# Mutating a minibinder against a Rhizobium peptidase A2 domain protein

The target is a peptidase A2 domain-containing protein from Rhizobium, possibly just one domain of it.

Target sequence: MPKTLTLTRPTDTDLIKVPLWIINPATGAAQQFLADLDTGNDHTCIHPRTLQQIGLVPNGRHLPIHGVTASSVAQVATVSLGMHMDNGHQITVNSHEVAVLDSINCDILMGRDFLQWCDVSLRRGGTTTLTFD

Starting 63-residue minibinder: MKMTPEELREELRKLAREAKKEGDDPMDIIFSLAILINEYNKEGLIDLKEGFKVLKKVMKELQ

Backbone model:
């Protein structure tokens, strides 16, 4: 059976928020955050403050990031991700690399590197559905 | 209604052993235990930092 997560946004122009657990794969430390869904970004990004809350540091790798006005280089961190589907089933993604950026306006920004694993249905009237196999 | 670290450790060990016997993936086990720690913290039963300290020890035992 397909695993579905239904998301509601307050208005059609609001960002889609995804409840997302960020897990330190070495210690199990985990907290839930509201991630912004961003199909316009090729990389998932995490704020350094979010990494600190789960006791993670960057892994030593670097990734180029291209902004509207400038390019920069971001450090990379390895996190595990967790979600609950509408029916209560868990989905985890182990050891996913994310870009560490202090310039994002949210705790975590979900990019196409994550969204490649699901179908995204965006409907007018504020309903969005992610469907995983 | 506080839980001691030792009470938490025994509960997490029991749950981890049962899940491992059922063939559950290690990361799914860790996620379930982390959620439980967060729920207990919301209920005021444990401190979050102490909870994850205990979880780290249980994870080492699973290896």

The site consists of target strand residues W21, I23, G28, A29, A30, Q31, S80, G82, M83, H84, Q90, I91 and T92, plus loop residues P25, T27 and N94. The binder meets it with its second and third helices.

All structures and binding changes here are computed, not measured. Each mutant is compared with the parent sequence, the best design so far. Mutations always refer to the binder.

## F31L/A34R/M59F

Does F31L/A34R/M59F help or hurt predicted binding? It hurts greatly. In the parent, binder F31 lies against target W21, I23, G82, M83, H84, Q90 and T92, while binder A34 grazes target G28 and A30, and binder M59 rests on target T27 and G28. The mutant has no reliable placement. Losing the broad aromatic ring may matter, but three simultaneous mutations obscure the cause.

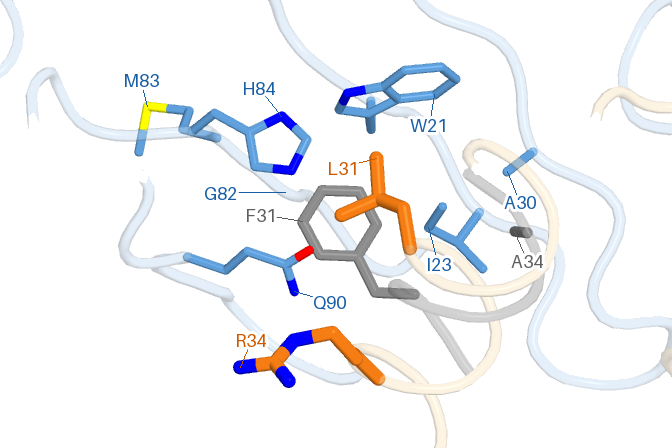
F31L and A34R near target W21, I23 and H84, with old side chains gray, new ones orange and target residues blue. In every panel, a dashed line is a polar contact in that particular model; the text counts only contacts that most of the models share.

## A34L/I35Y

Is A34L/I35Y expected to be a stronger binder, a weaker one, or unchanged? Much weaker. Binder I35 sits against target W21 and H84 in the parent. Both mutations add bulk to the second helix, and crowding could explain why no convincing complex emerges.

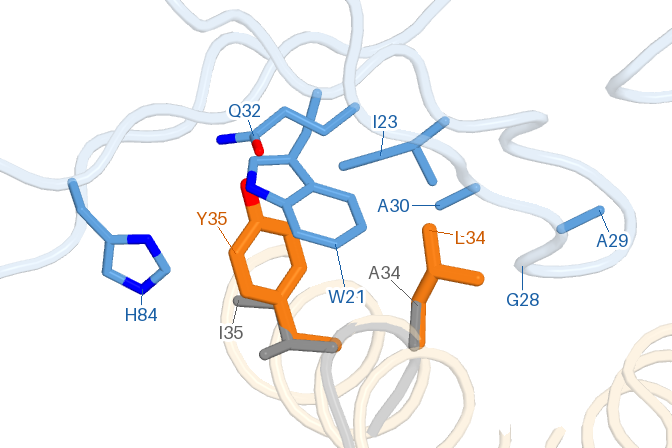
I35Y and A34L, overlaid on the parent's pose, near target W21, A30 and H84.

## F31Y

How should F31Y rank against the parent sequence in predicted binding? Far below it. One added hydroxyl turns the binder's most extensive contact into an uncertain docking. The snug, largely nonpolar surroundings probably offer that group neither room nor a hydrogen-bond partner.

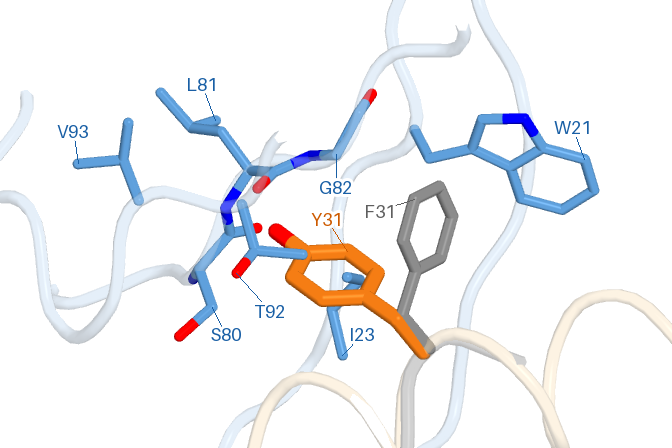
F31Y, overlaid on the parent's pose, near target W21, I23, G82 and T92.

## K49E

After K49E, is the binder modelled to bind more or less avidly? Apparently neither. Position 49, on the third helix, makes no lasting target contact with either charge, which likely explains the indifference. The parent stays.

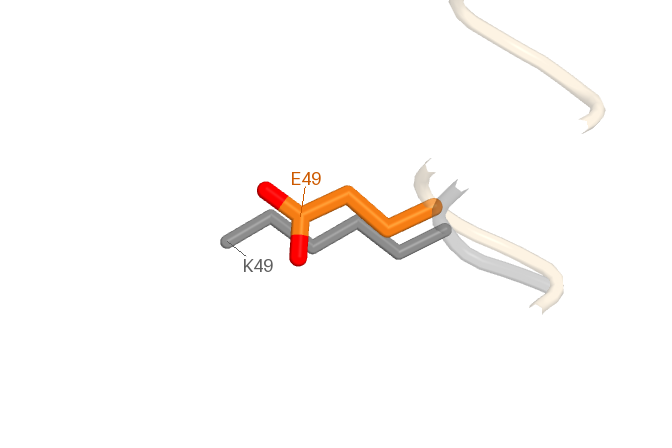
K49E, with no target residue close enough to draw.

## I35V/Y40M

Is I35V/Y40M predicted to strengthen or weaken binding? To strengthen it greatly, so this becomes the parent sequence. Binder V35, one carbon smaller than isoleucine, keeps target W21 but loses target H84. Position 40 has no stable target contact before or after. Valine might let the helix seat better, but the contacts do not explain the gain, and neither mutation is tested alone.

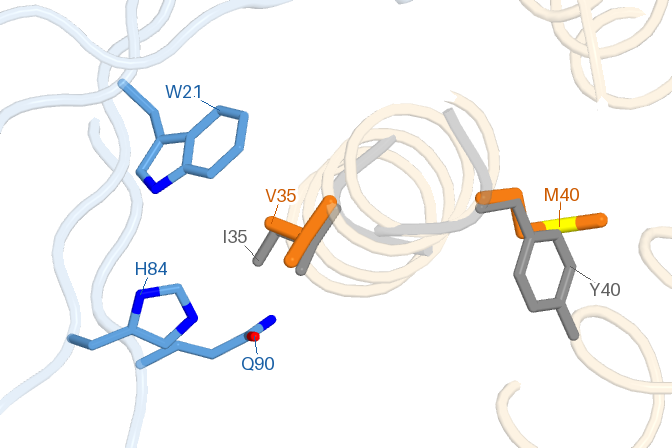
I35V and Y40M, with target W21, H84 and Q90.

## M27Q/N38F/F52N

Does M27Q/N38F/F52N help or hurt modelled binding? It hurts badly. In the parent, binder M27 touches target S80, T92 and N94, and binder F52 covers target G28, A29 and A30. Binder N38 leans on target W21 and hydrogen-bonds to the target A30 backbone. Two greasy side chains turn polar and a hydrogen-bonding one turns greasy; any of these could account for the unsettled docking.

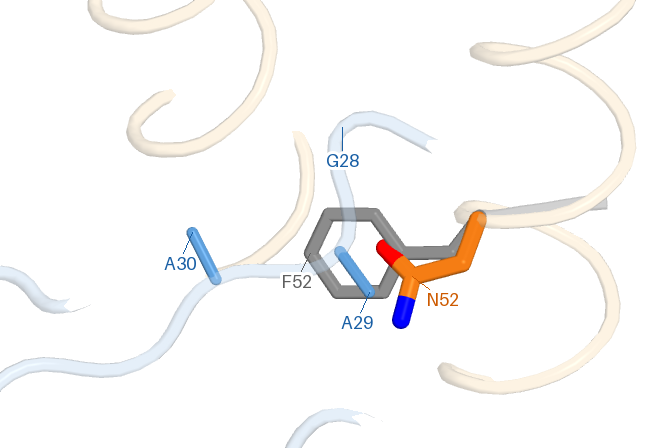
F52N, overlaid on the parent's pose, near target G28, A29 and A30.

## A34L

Which predicted bin does A34L fall into: stronger, weaker or no change? Weaker, by a wide margin. Binder A34 only brushes target W21, G28 and A30, yet leucine alone leaves no credible complex. The light contact probably marks a tight gap rather than a cavity to fill.

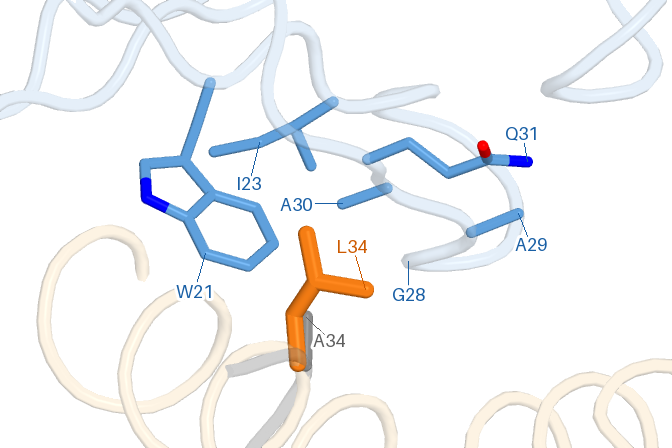
A34L, overlaid on the parent's pose, near target W21, G28 and A30.

## F31M/A34G

Where does F31M/A34G rank in computed binding? Far below the parent, with no dependable binding geometry. Methionine lacks the flat ring that binder F31 sets among target W21, I23 and H84, and glycine at 34 may loosen the helix. Their effects cannot be separated.

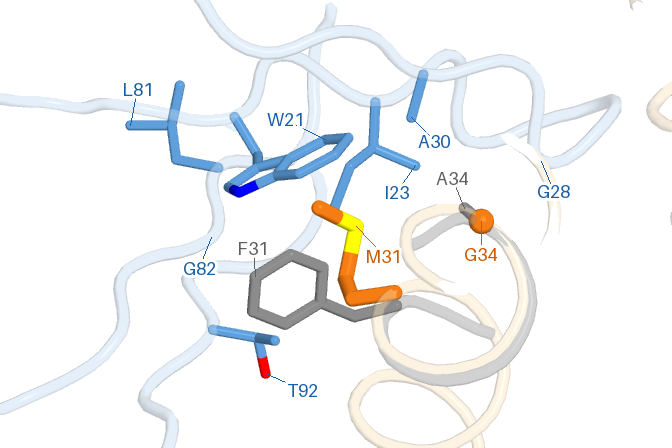
F31M and A34G, overlaid on the parent's pose, near target W21, I23 and A30.

## L55Q

With L55Q, is the binder expected to bind more or less avidly? More avidly, it seems, and the mutant becomes the parent sequence. Leucine simply rests on target G28; glutamine keeps that contact and hydrogen-bonds to its backbone, plausibly explaining the gain.

The interface also shifts. Binder M27 gains target I23 and binder I30 gains target G28, while binder K56 leaves target T27 and binder M59 leaves target T27 and G28.

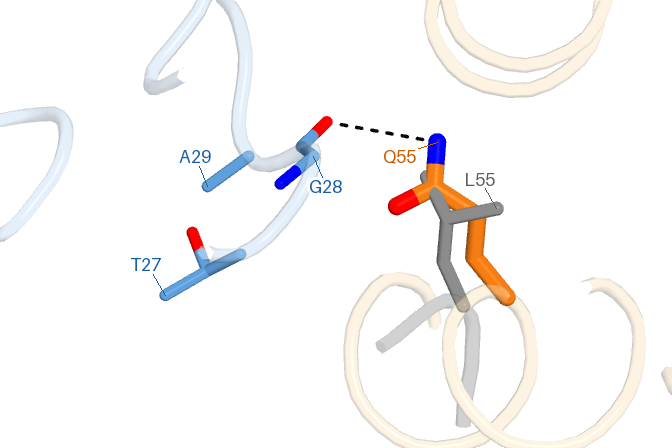
L55Q beside target T27, G28 and A29.

## M27H/D28Q/I30L

Is M27H/D28Q/I30L predicted to strengthen or weaken binding? To weaken it sharply. Binder M27 spans target I23, P25, S80, T92 and N94, whereas histidine keeps only N94, adding a hydrogen bond there. Binder Q28 retains the backbone hydrogen bond to target Q90 but loses aspartate's bond to target T92. Binder L30 still touches target G28. The losses at 27 and 28 probably outweigh the new bond.

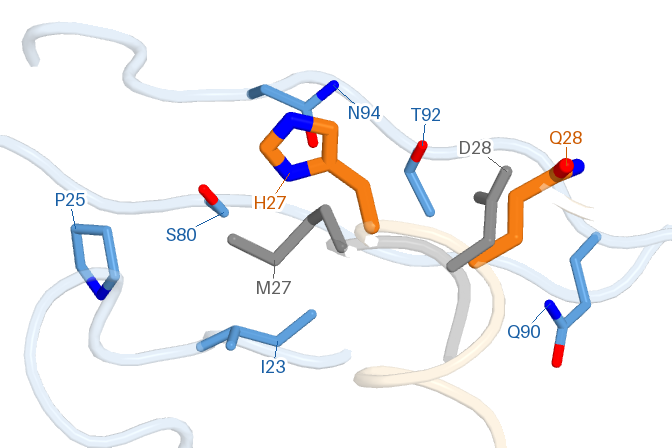
M27H and D28Q near target P25, Q90, T92 and N94.

## M27F/F31Y/N38D

Does M27F/F31Y/N38D help or hurt the predicted interaction? It hurts severely, leaving the binder's position unresolved. F31Y, damaging alone in an earlier parent, may suffice. In addition, aspartate at 38 lacks the amide donor that presumably bonds to the target A30 backbone, and a rigid ring replaces flexible methionine at 27.

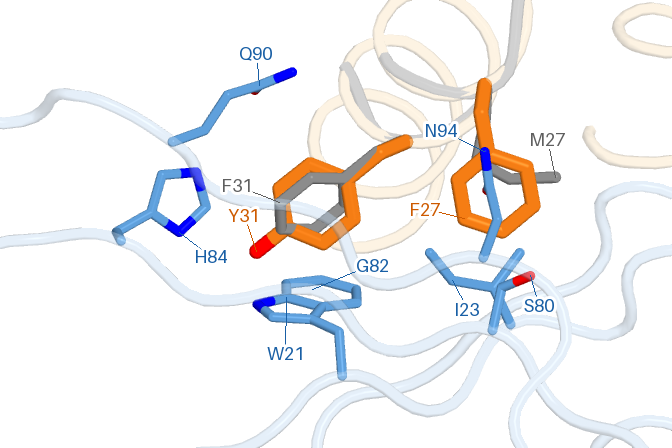
F31Y and M27F, overlaid on the parent's pose, near target W21, I23 and N94.

## D25E/N38H/K56R

Does D25E/N38H/K56R sort as stronger, weaker or unchanged in predicted binding? Stronger, and all three mutations enter the parent sequence. Binder H38 keeps asparagine's contact with target W21 and hydrogen bond to the target A30 backbone, and adds target Q31. Binder R56 reaches target T27, which lysine had left. Binder loop position 25 still makes no steady contact. Either new contact could contribute.

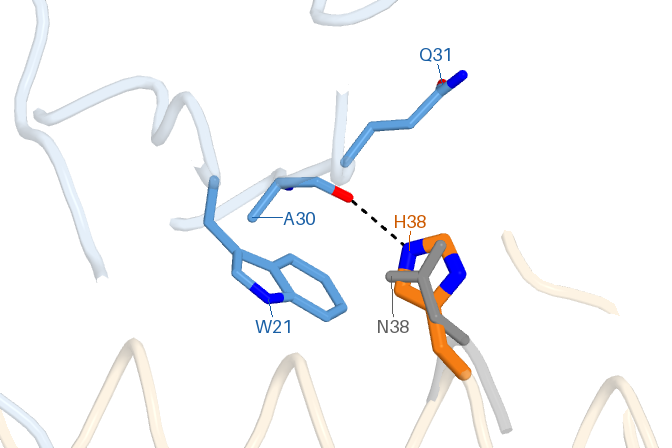
N38H beside target W21, A30 and Q31.

## M27L/A34M/Q55R

How should M27L/A34M/Q55R rank in modelled binding? Far below the parent, without a trustworthy pose. Methionine at 34 may crowd the gap by target A30, as leucine seems to. Leucine at 27 has less reach than methionine, and arginine at 55 may not reproduce glutamine's bond to target G28. No single culprit is established.

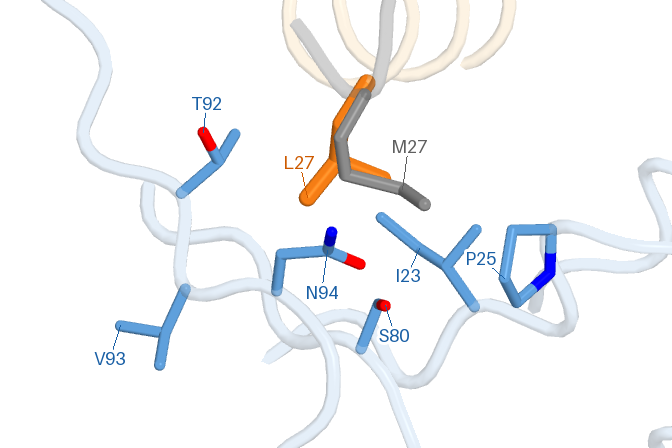
M27L near target I23, P25, S80, T92 and N94.

## I30V/F52Y

After I30V/F52Y, is binding predicted to be more or less avid? Less avid, it seems. Binder V30 still touches target G28. Binder Y52 keeps target A29 and gains a hydrogen bond to the target A30 backbone, but loses phenylalanine's packing on target G28 and A30. That trade may be unfavorable, though the smaller valine could also contribute.

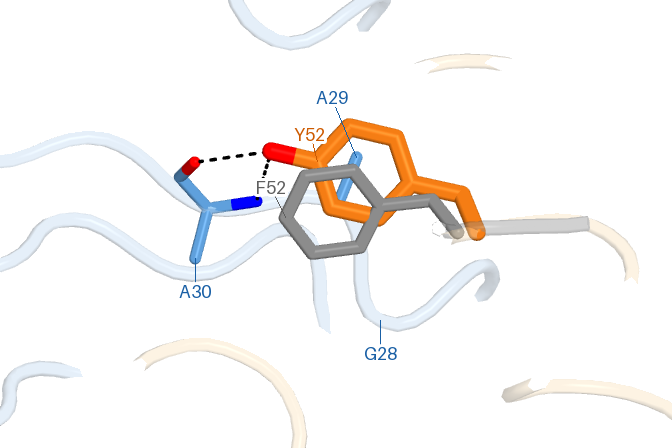
F52Y beside target G28, A29 and A30.

## M27F

Is M27F predicted to strengthen or weaken binding? To weaken it. Phenylalanine keeps target I23, S80 and N94 but gives up P25 and T92. Both side chains are hydrophobic, so shape is the likely difference: methionine can bend along a surface that a ring covers only partly.

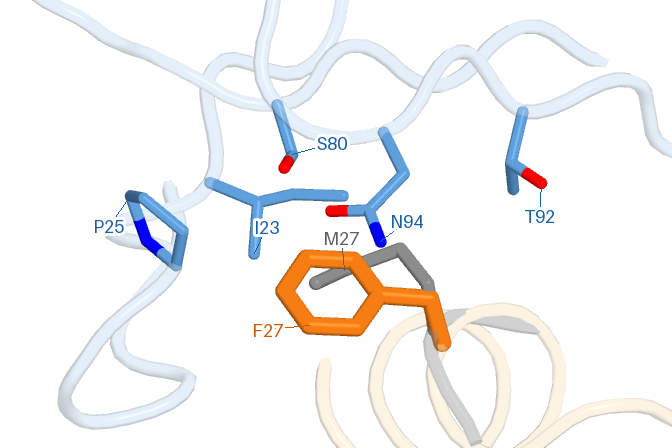
M27F near target I23, P25, S80, T92 and N94.

## M27Y/H38V

Does M27Y/H38V help or hurt computed binding? It hurts greatly. Binder Y27 holds only target T92 and N94. Binder V38 keeps target W21 but loses target Q31 and the A30 backbone hydrogen bond, which its side chain cannot make. Binder F31 also slips off target T92. Thinner contact at both ends of the helix probably explains the drop.

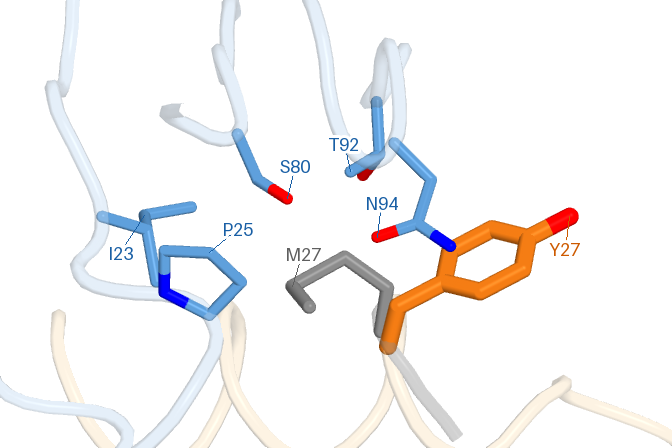
M27Y near target I23, P25, S80, T92 and N94.

## R9K/L48F/Q55R

Is R9K/L48F/Q55R expected to bind more strongly, more weakly or the same? Much more weakly, with no clear docked arrangement. Binder positions 9 and 48 have no stable target contacts in the parent, so suspicion falls on replacing the glutamine that bonds to target G28. Q55R is never tested alone, however, and the other mutations could disturb the fold.

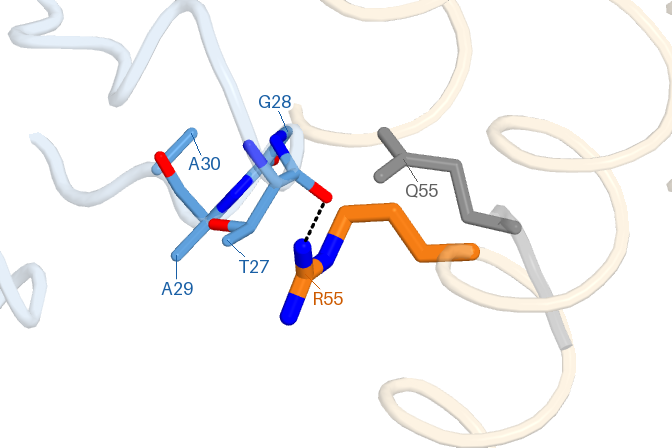
Q55R near target T27, G28, A29 and A30.

## What this target wants from a binder

The best design carries D25E/I35V/N38H/Y40M/L55Q/K56R. Its modelled interface is confident, and its predicted binding is far better than the starting design's.

Final sequence: MKMTPEELREELRKLAREAKKEGDEPMDIIFSLAVLIHEMNKEGLIDLKEGFKVQRKVMKELQ

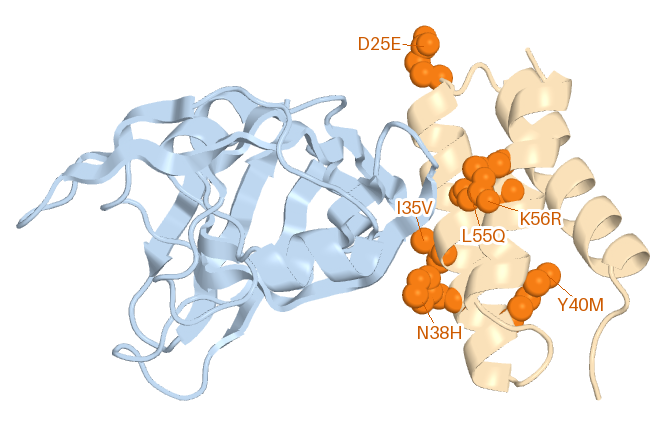
The final complex, with the target pale blue, the binder pale orange and side chains that differ from the start as orange spheres.

On the binder's second helix, the predictions favor phenylalanine at 31 against the target patch around W21, I23 and H84, and flexible methionine at 27 reaching from target I23 and P25 to N94. They favor alanine at 34 and, less certainly, valine at 35, which touches target W21 and H84 in the final model. Binder D28 and S32 supply hydrogen bonds to target T92 and Q90.

Along target T27 to Q31, the favored design combines packing from binder I30, F52 and R56 with hydrogen bonds from binder H38 and Q55 to the target backbone. Of these, only Q55's benefit is shown in isolation.

The predictions argue against a hydroxyl on the ring at 31, bulk at 34 and rings at 27. Mutant combinations also caution against arginine at 55 and against trading broad packing for a single hydrogen bond.